# A nanobody against bacterial thioredoxin

The target was a bacterial thioredoxin, a member of a family of small proteins that reduce disulfide bonds.

Target sequence: MTENLTKETFLEKVFNYEKNKEWTFEGEIPAIIDFYADWCGPCKSLAPIIEDLSNEYEGKVSIYKVDTEAQQELAAAFGIRSIPSMLFCPQNDEPQMAHGALPKTQIEQIIKDVLKVEK

Starting nanobody (VHH): QVQLQESGGGLVQPGGSLRLSCAASGFTFSDYDMSWVRQAPEKGLEWVSTITDDGSFKYYKDSVKGRFTVSRDNAKNTLYLQMNSLKPEDAAQYYCARDKPTPYIFPIHEYDLRGQGTQVTVSS

This is the structural model for those sequences.
Amino acid sequence: MTENLTKETFLEKVFNYEKNKEWTFEGEIPAIIDFYADWCGPCKSLAPIIEDLSNEYEGKVSIYKVDTEAQQELAAAFGIRSIPSMLFCPQNDEPQMAHGALPKTQIEQIIKDVLKVEK
Amino acid sequence: QVQLQESGGGLVQPGGSLRLSCAASGFTFSDYDMSWVRQAPEKGLEWVSTITDDGSFKYYKDSVKGRFTVSRDNAKNTLYLQMNSLKPEDAAQYYCARDKPTPYIFPIHEYDLRGQGTQVTVSS
Repeated sequence: MTENLTKETFLEKVFNYEKNKEWTFEGEIPAIIDFYADWCGPCKSLAPIIEDLSNEYEGKVSIYKVDTEAQQELAAAFGIRSIPSMLFCPQNDEPQMAHGALPKTQIEQIIKDVLKVEK
Repeated sequence: QVQLQESGGGLVQPGGSLRLSCAASGFTFSDYDMSWVRQAPEKGLEWVSTITDDGSFKYYKDSVKGRFTVSRDNAKNTLYLQMNSLKPEDAAQYYCARDKPTPYIFPIHEYDLRGQGTQVTVSS
């Protein structure tokens, strides 16, 4: 099961935006954050893909989820205006956002190109 | 020329209502998400609510959910905050703020433009 983040655990594990004005990644390995809601059909289609990737990239990429209904301040802070949205957080570069329920192979390509991680 | 101007604050009893307005000028209002933030005496700036550029998503701080409603009228370049069931802890200077135009990562709660604010006082 992928971990659901709260605002507090997001600050701790990803980016403490209360302390830092510029992006400063907190993780030791690259991360993906899946912003979703239970009412979102495409989010439900993406969920098994996210679980597969979490298992396949264990120890190489940390994959987290954020329930935008429960974590509205966090969703607003990242300007979530469509769901699902995925935030890709490389270790030493600016993060990038992808929108929509992408096919698994496309997510794997982004992991390779943006996070610089091979399977 | 780029301005945000808040209005509609005042003194209200606990349980009362106020409607704040924010008039925007000098920029294309419909291109920006907009936020309400507030500051009580001796406290830091606190995020209250955000509405997306087209109004399709609205977000609220947990303590105001169900009591406050954010809205916007892009034809009038105006942002609104309807505040119902006001509590003493809601008393603060309220500011509207222009939020992020960029497609990726935004400095969270760093607003590039903010008005002078309007005071909301709740007395028992």

Residues are numbered sequentially along each chain, not by an antibody scheme. All structures and outcomes were computed, and no binding was measured.

The starting design sat against the target helix spanning Q72 to F78 and the loop after it. Framework residues W47, Y60 and K65 met the helix, as did T50 and Y59 of the second binding loop, CDR2. Target R81 formed salt bridges with binder D33 and D53 and lay against binder T52 and F57. In CDR3, I105 rested on target L87 and P95, and I108 on target F15, Y17 and F78. Each variant was built from, and compared with, the best design so far, called the working design.

## T50A and Y59D

Together, the CDR2 substitutions T50A and Y59D were predicted to be very harmful. T50 had touched target A76, while Y59 had covered target Q72, A75 and A76 and hydrogen-bonded to the backbone of I80. The variant could not be placed reliably. Lost packing on the helix was a plausible cause, but neither substitution could be blamed alone.

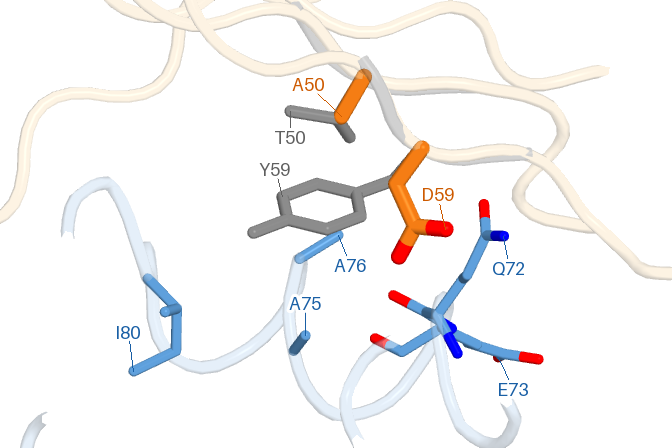
T50A and Y59D laid onto the earlier pose near target Q72, A75, A76 and I80, with old side chains gray, new ones orange and target residues blue. Throughout, dashed lines are the polar contacts of just the one model drawn; only those that persist from model to model count as bonds in the text.

## F57D

F57D, also in CDR2, was strongly disfavored by the calculation. The phenyl ring had lain against target R81 and S82, and without it no dependable pose emerged. Although aspartate can pair with arginine, this position probably needed a broad packing surface more than a charge.

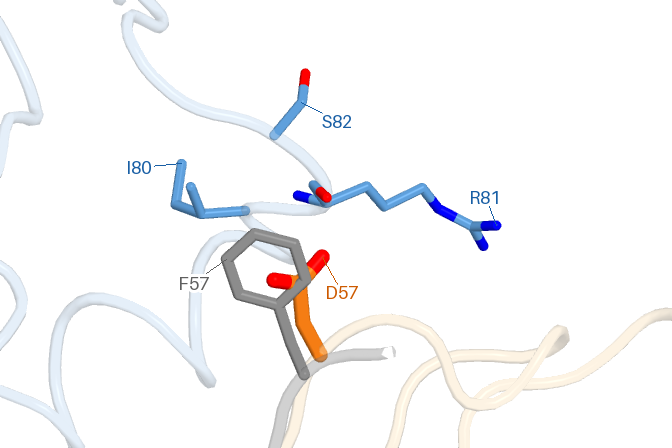
F57D beside target I80, R81 and S82.

## P107R

In CDR3, P107R was predicted to be helpful. The proline had made no lasting contact, and the arginine only grazed target K21, which hardly explained the gain. Elsewhere, binder D53 now packed against target R81 and binder F106 against target E94, so removing the rigid proline may have let the loop settle differently. This variant became the working design.

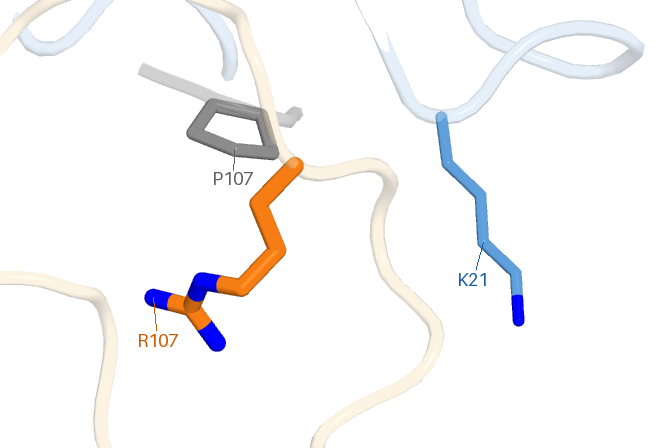
P107R near target K21.

## F57T and Y59F

The calculation disfavored the CDR2 pair F57T and Y59F. Threonine merely brushed target I80 and R81, where F57 had packed against R81 and S82. F59 still covered the helix but lacked the hydroxyl to bond with the target's I80 backbone. Either loss could have mattered, and neither substitution was kept.

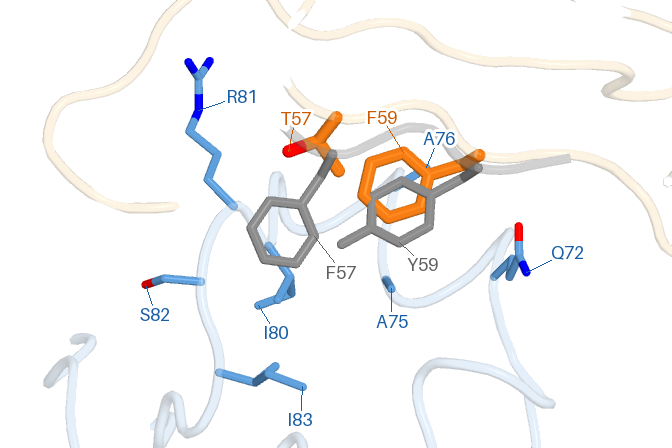
F57T and Y59F with target Q72, A75, A76, I80, R81 and S82.

## Y104F

Y104F in CDR3 was predicted to be harmless but offered no advantage. Neither ring held a steady contact with the target, so the hydroxyl apparently contributed little. Binder D53 lost its packing against target R81 without evident cost. The working design retained Y104.

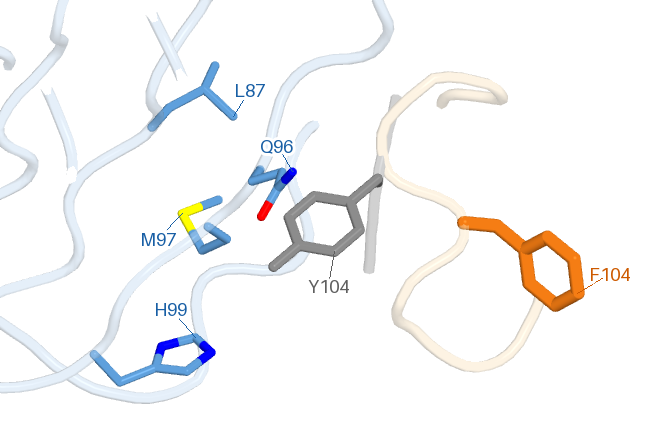
Y104F with target L87, Q96, M97 and H99.

## I105M and F106D

Combining I105M with F106D in CDR3 was predicted to be harmful, and the pair was dropped. In the working design, I105 had rested on target F78 and P95, and F106 on target E94 and P95. Methionine only skimmed target L87, P95 and M97, and aspartate found no stable partner. A carboxylate probably suited this largely nonpolar patch beside E94 poorly, though its effect was not isolated.

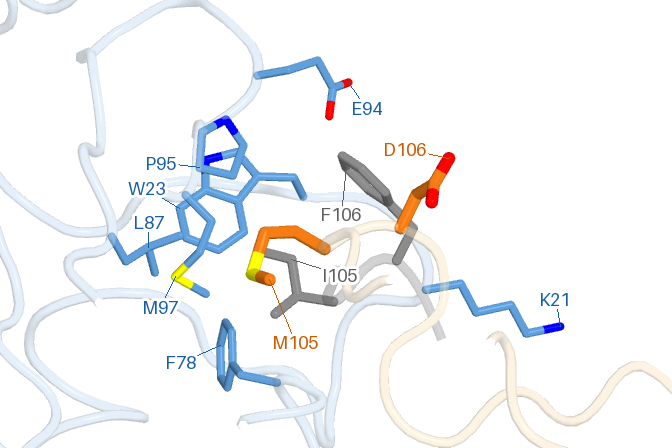
I105M and F106D among target W23, F78, L87, E94, P95 and M97.

## T50H and I105L

The calculation was indifferent to T50H in CDR2 combined with I105L in CDR3. Histidine touched target A76 as threonine had. Leucine gave up the packing on target F78 and P95 for a glancing contact with W23. Neither original side chain seemed essential, although opposing effects could have cancelled. The working design was unchanged.

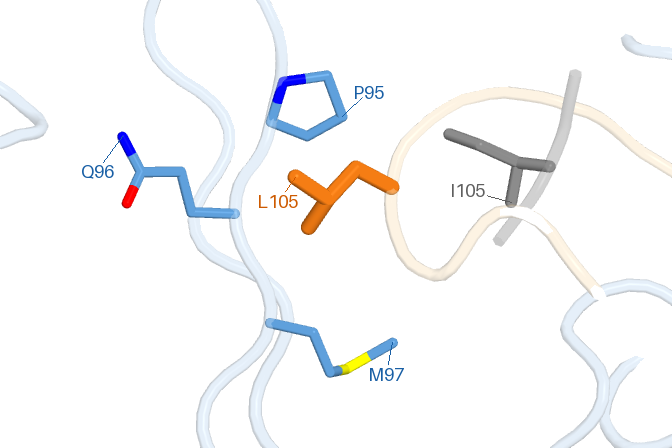
I105L near target P95, Q96 and M97, with the old binder laid onto the new pose.

## D31Y

The CDR1 substitution D31Y was predicted to be neutral and was not carried forward. Aspartate had only just reached target R81, and tyrosine made no persistent contact, as expected at the edge of an interface. Binder K100 gained contacts with target A76, A77 and G79, perhaps offset by packing lost at binder W47 and D53.

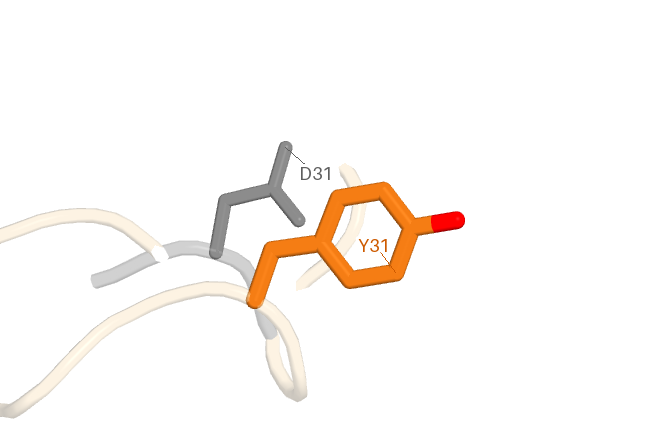
D31Y, with no target residue close enough to be drawn.

## Y104F and H109F

Y104F together with H109F, both in CDR3, was favored by the calculation. H109 had touched target A77, and phenylalanine extended that contact to target Y17. Position 104, previously free, now lightly met target F78, G79 and R81. Binder F57 also reached target W39, and binder K100 engaged target G79 and the A77 backbone.

Since Y104F alone had changed little, the nonpolar ring at 109 probably contributed, by itself or in concert with F104. Both substitutions entered the working design.

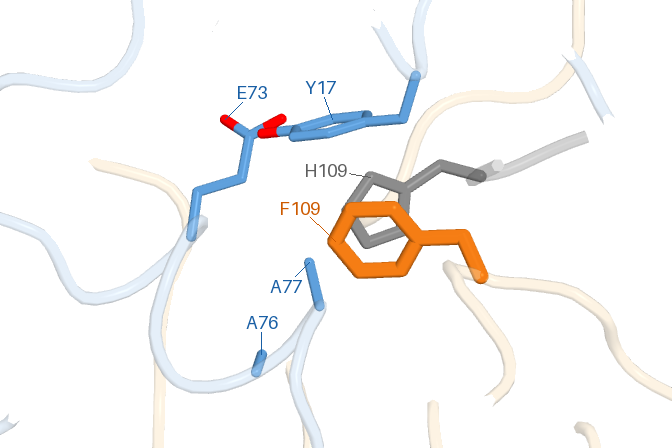
H109F beside target Y17, E73, A76 and A77.

## Y59F

On its own, Y59F was predicted to be very harmful. The ring still lay across target Q72, A75 and A76, but the hydrogen bond to the I80 backbone was gone. Binder T52 and K100 lost contacts too. Because only a hydroxyl had been removed, that bond appeared to help align the wider interface. Tyrosine stayed.

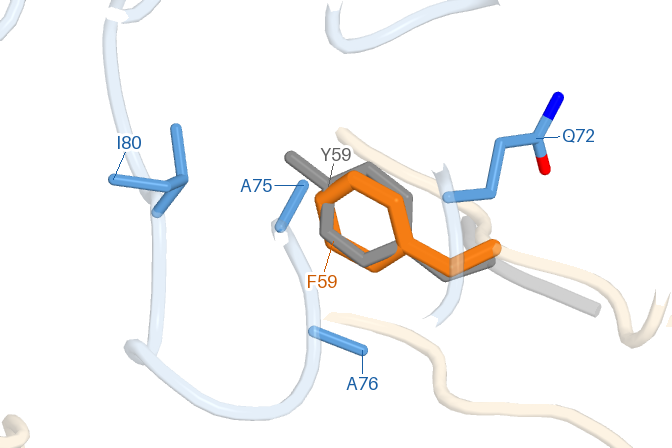
Y59F with target Q72, A75, A76 and I80.

## F106V

The calculation disfavored F106V in CDR3, and it was discarded. By this stage, F106 packed against target W23, F78 and P95, whereas valine scarcely reached W23 and E94. Binder F57 also lost touch with target W39 and I83. Being nonpolar was apparently insufficient at 106 without the reach of a ring.

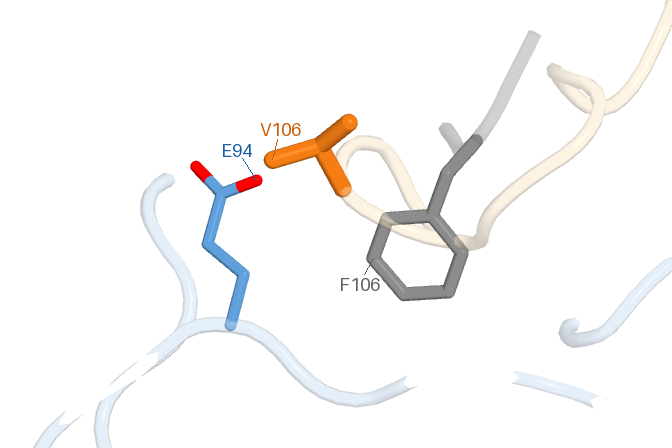
F106V near target E94, with the old binder laid onto the new pose.

## F57W and Y59W

Enlarging both CDR2 rings, through F57W and Y59W, was predicted to be harmful. F57 had spanned target W39, R81, S82 and I83, but W57 kept only R81. W59 spread onto target G79 and I80 yet lost the backbone hydrogen bond, and binder K100 and P101 lost hydrogen bonds as well. Extra surface seemingly could not replace the original fit, and the smaller rings remained.

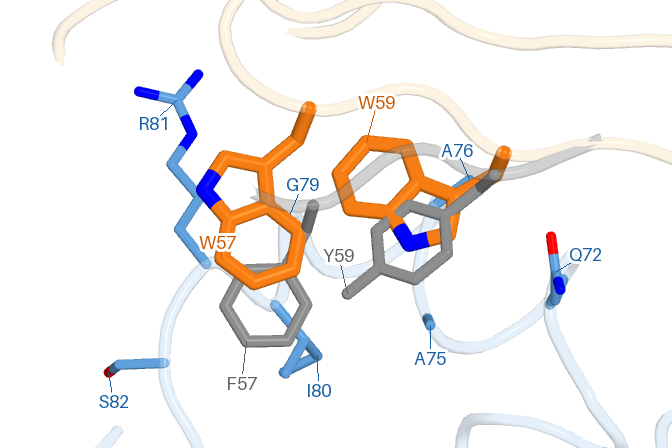
F57W and Y59W with target Q72, A76, G79, I80, R81 and S82.

## K100W and F109H

K100W with the reversion F109H, both in CDR3, was heavily disfavored by the calculation. K100 had bonded to the backbone of target A76 and A77, packed against F78 and G79, and bonded through its own backbone to R81. Tryptophan held none of these contacts, and H109 no longer reached target Y17. Binder P101 and T102 also lost their bonds to target R81, though binder E110 gained packing on target K21. The broken polar network was a likely cause, but the reversion may have shared the blame. Both were rejected.

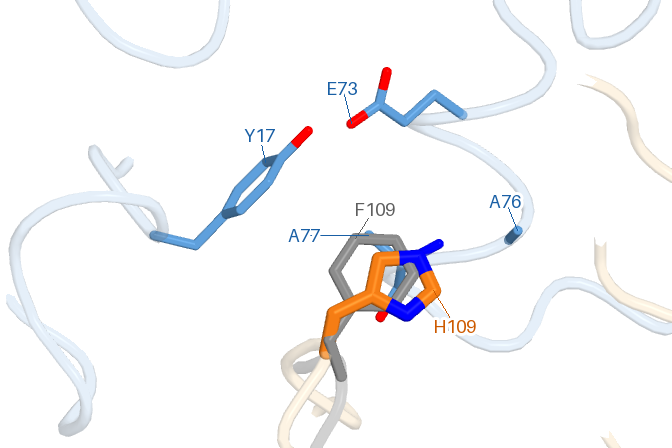
F109H beside target Y17, E73, A76 and A77.

## F104W

The single CDR3 substitution F104W was predicted to be helpful. Where phenylalanine had made only faint contacts, tryptophan packed against target G79 and M97 and hydrogen-bonded to the backbone of F78. The indole offers both a larger face and an NH donor, which probably accounted for the gain. W104 joined the working design.

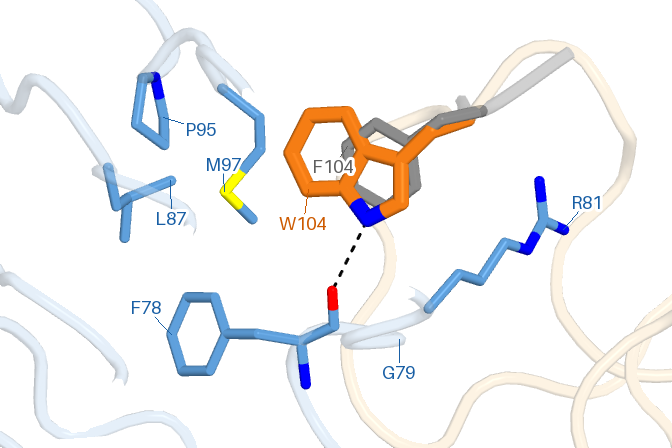
F104W among target F78, G79, R81, L87, P95 and M97.

## F57E and E110Q

The calculation strongly disfavored F57E in CDR2 paired with E110Q in CDR3, and neither was adopted. F57 had covered target W39 and R81 through I83, while E110 had only grazed target K21. The variant had no trustworthy pose. Its resemblance to F57D pointed toward the lost ring, although E110Q was never tested alone.

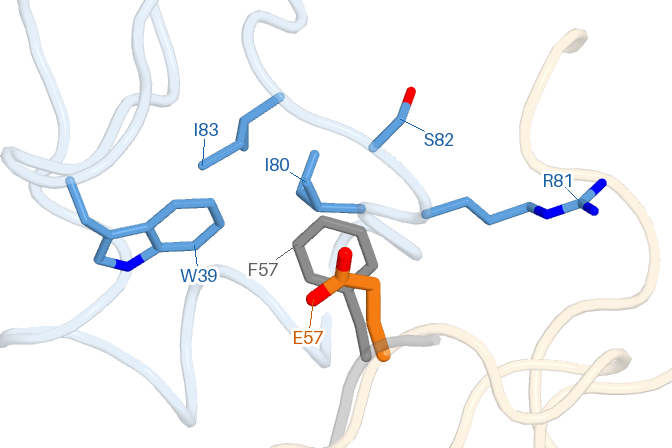
F57E with target W39, I80, R81, S82 and I83.

## T52W

T52W in CDR2 was predicted to be very harmful. Threonine had touched target R81, and tryptophan added packing on G79 and I80 and a bond to the I80 backbone. However, the pose shifted, binder F57 left target S82 and I83, and binder K100 lost its bond to target A77. The bulky ring probably made its contacts at the expense of more useful ones, and T52 was retained.

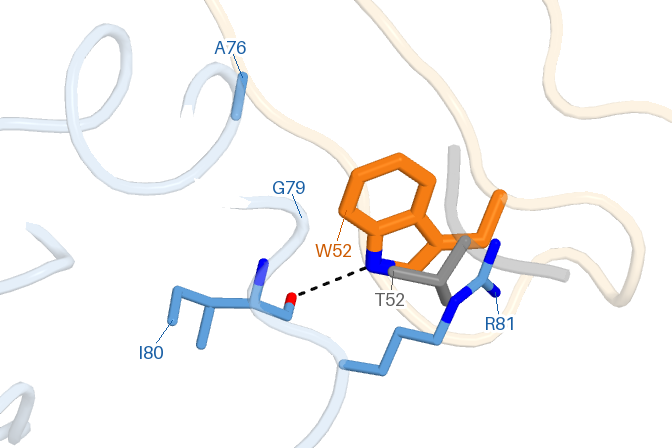
T52W beside target A76, G79, I80 and R81.

## The final design

The best design carried P107R, H109F and Y104W, the last reached by way of phenylalanine. The calculation favored it strongly over the start and placed its interface with confidence.

Final sequence: QVQLQESGGGLVQPGGSLRLSCAASGFTFSDYDMSWVRQAPEKGLEWVSTITDDGSFKYYKDSVKGRFTVSRDNAKNTLYLQMNSLKPEDAAQYYCARDKPTPWIFRIFEYDLRGQGTQVTVSS

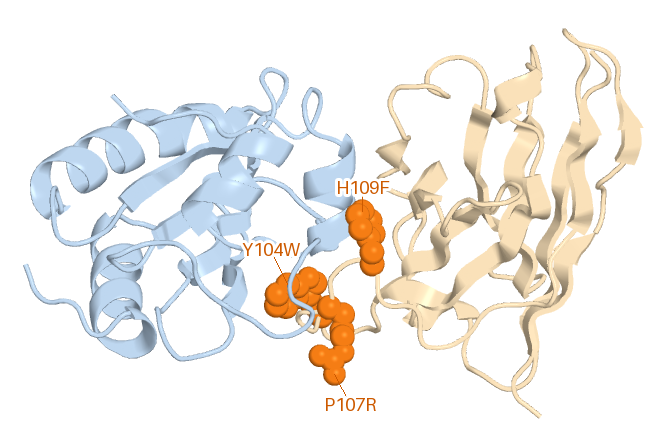
The final complex, with the target pale blue, the binder pale orange and the side chains that differ from the start as orange spheres.

## What this target wants from a binder

The predictions favored a binder that covered the target helix from Q72 to F78 and hydrogen-bonded to the exposed backbone at its end. Binder Y59 bonded to target I80, K100 to target A77, and W104 to target F78. The case for a donor was clearest at 59, where phenylalanine kept the packing yet fared far worse. Beside this network, target R81 was held by a salt bridge from binder D33, packing from T52, D53 and F57, and hydrogen bonds from K100 through T102.

Around that center, the calculation preferred aromatic rings of fitting size: F57 against target W39 and R81 through I83, F106 against target F15, W23, F78 and P95, and probably F109 alongside I108 against target Y17 and A77. Arginine was favored over proline at binder position 107 despite little direct contact, while positions 31, 50 and 105 tolerated some change.

The predictions argued against acidic or small side chains in place of the binder's rings at 57, 59 and 106, and against tryptophan at 52 and probably 100. Added bulk was favored where it reached new target surface and left the existing contacts intact.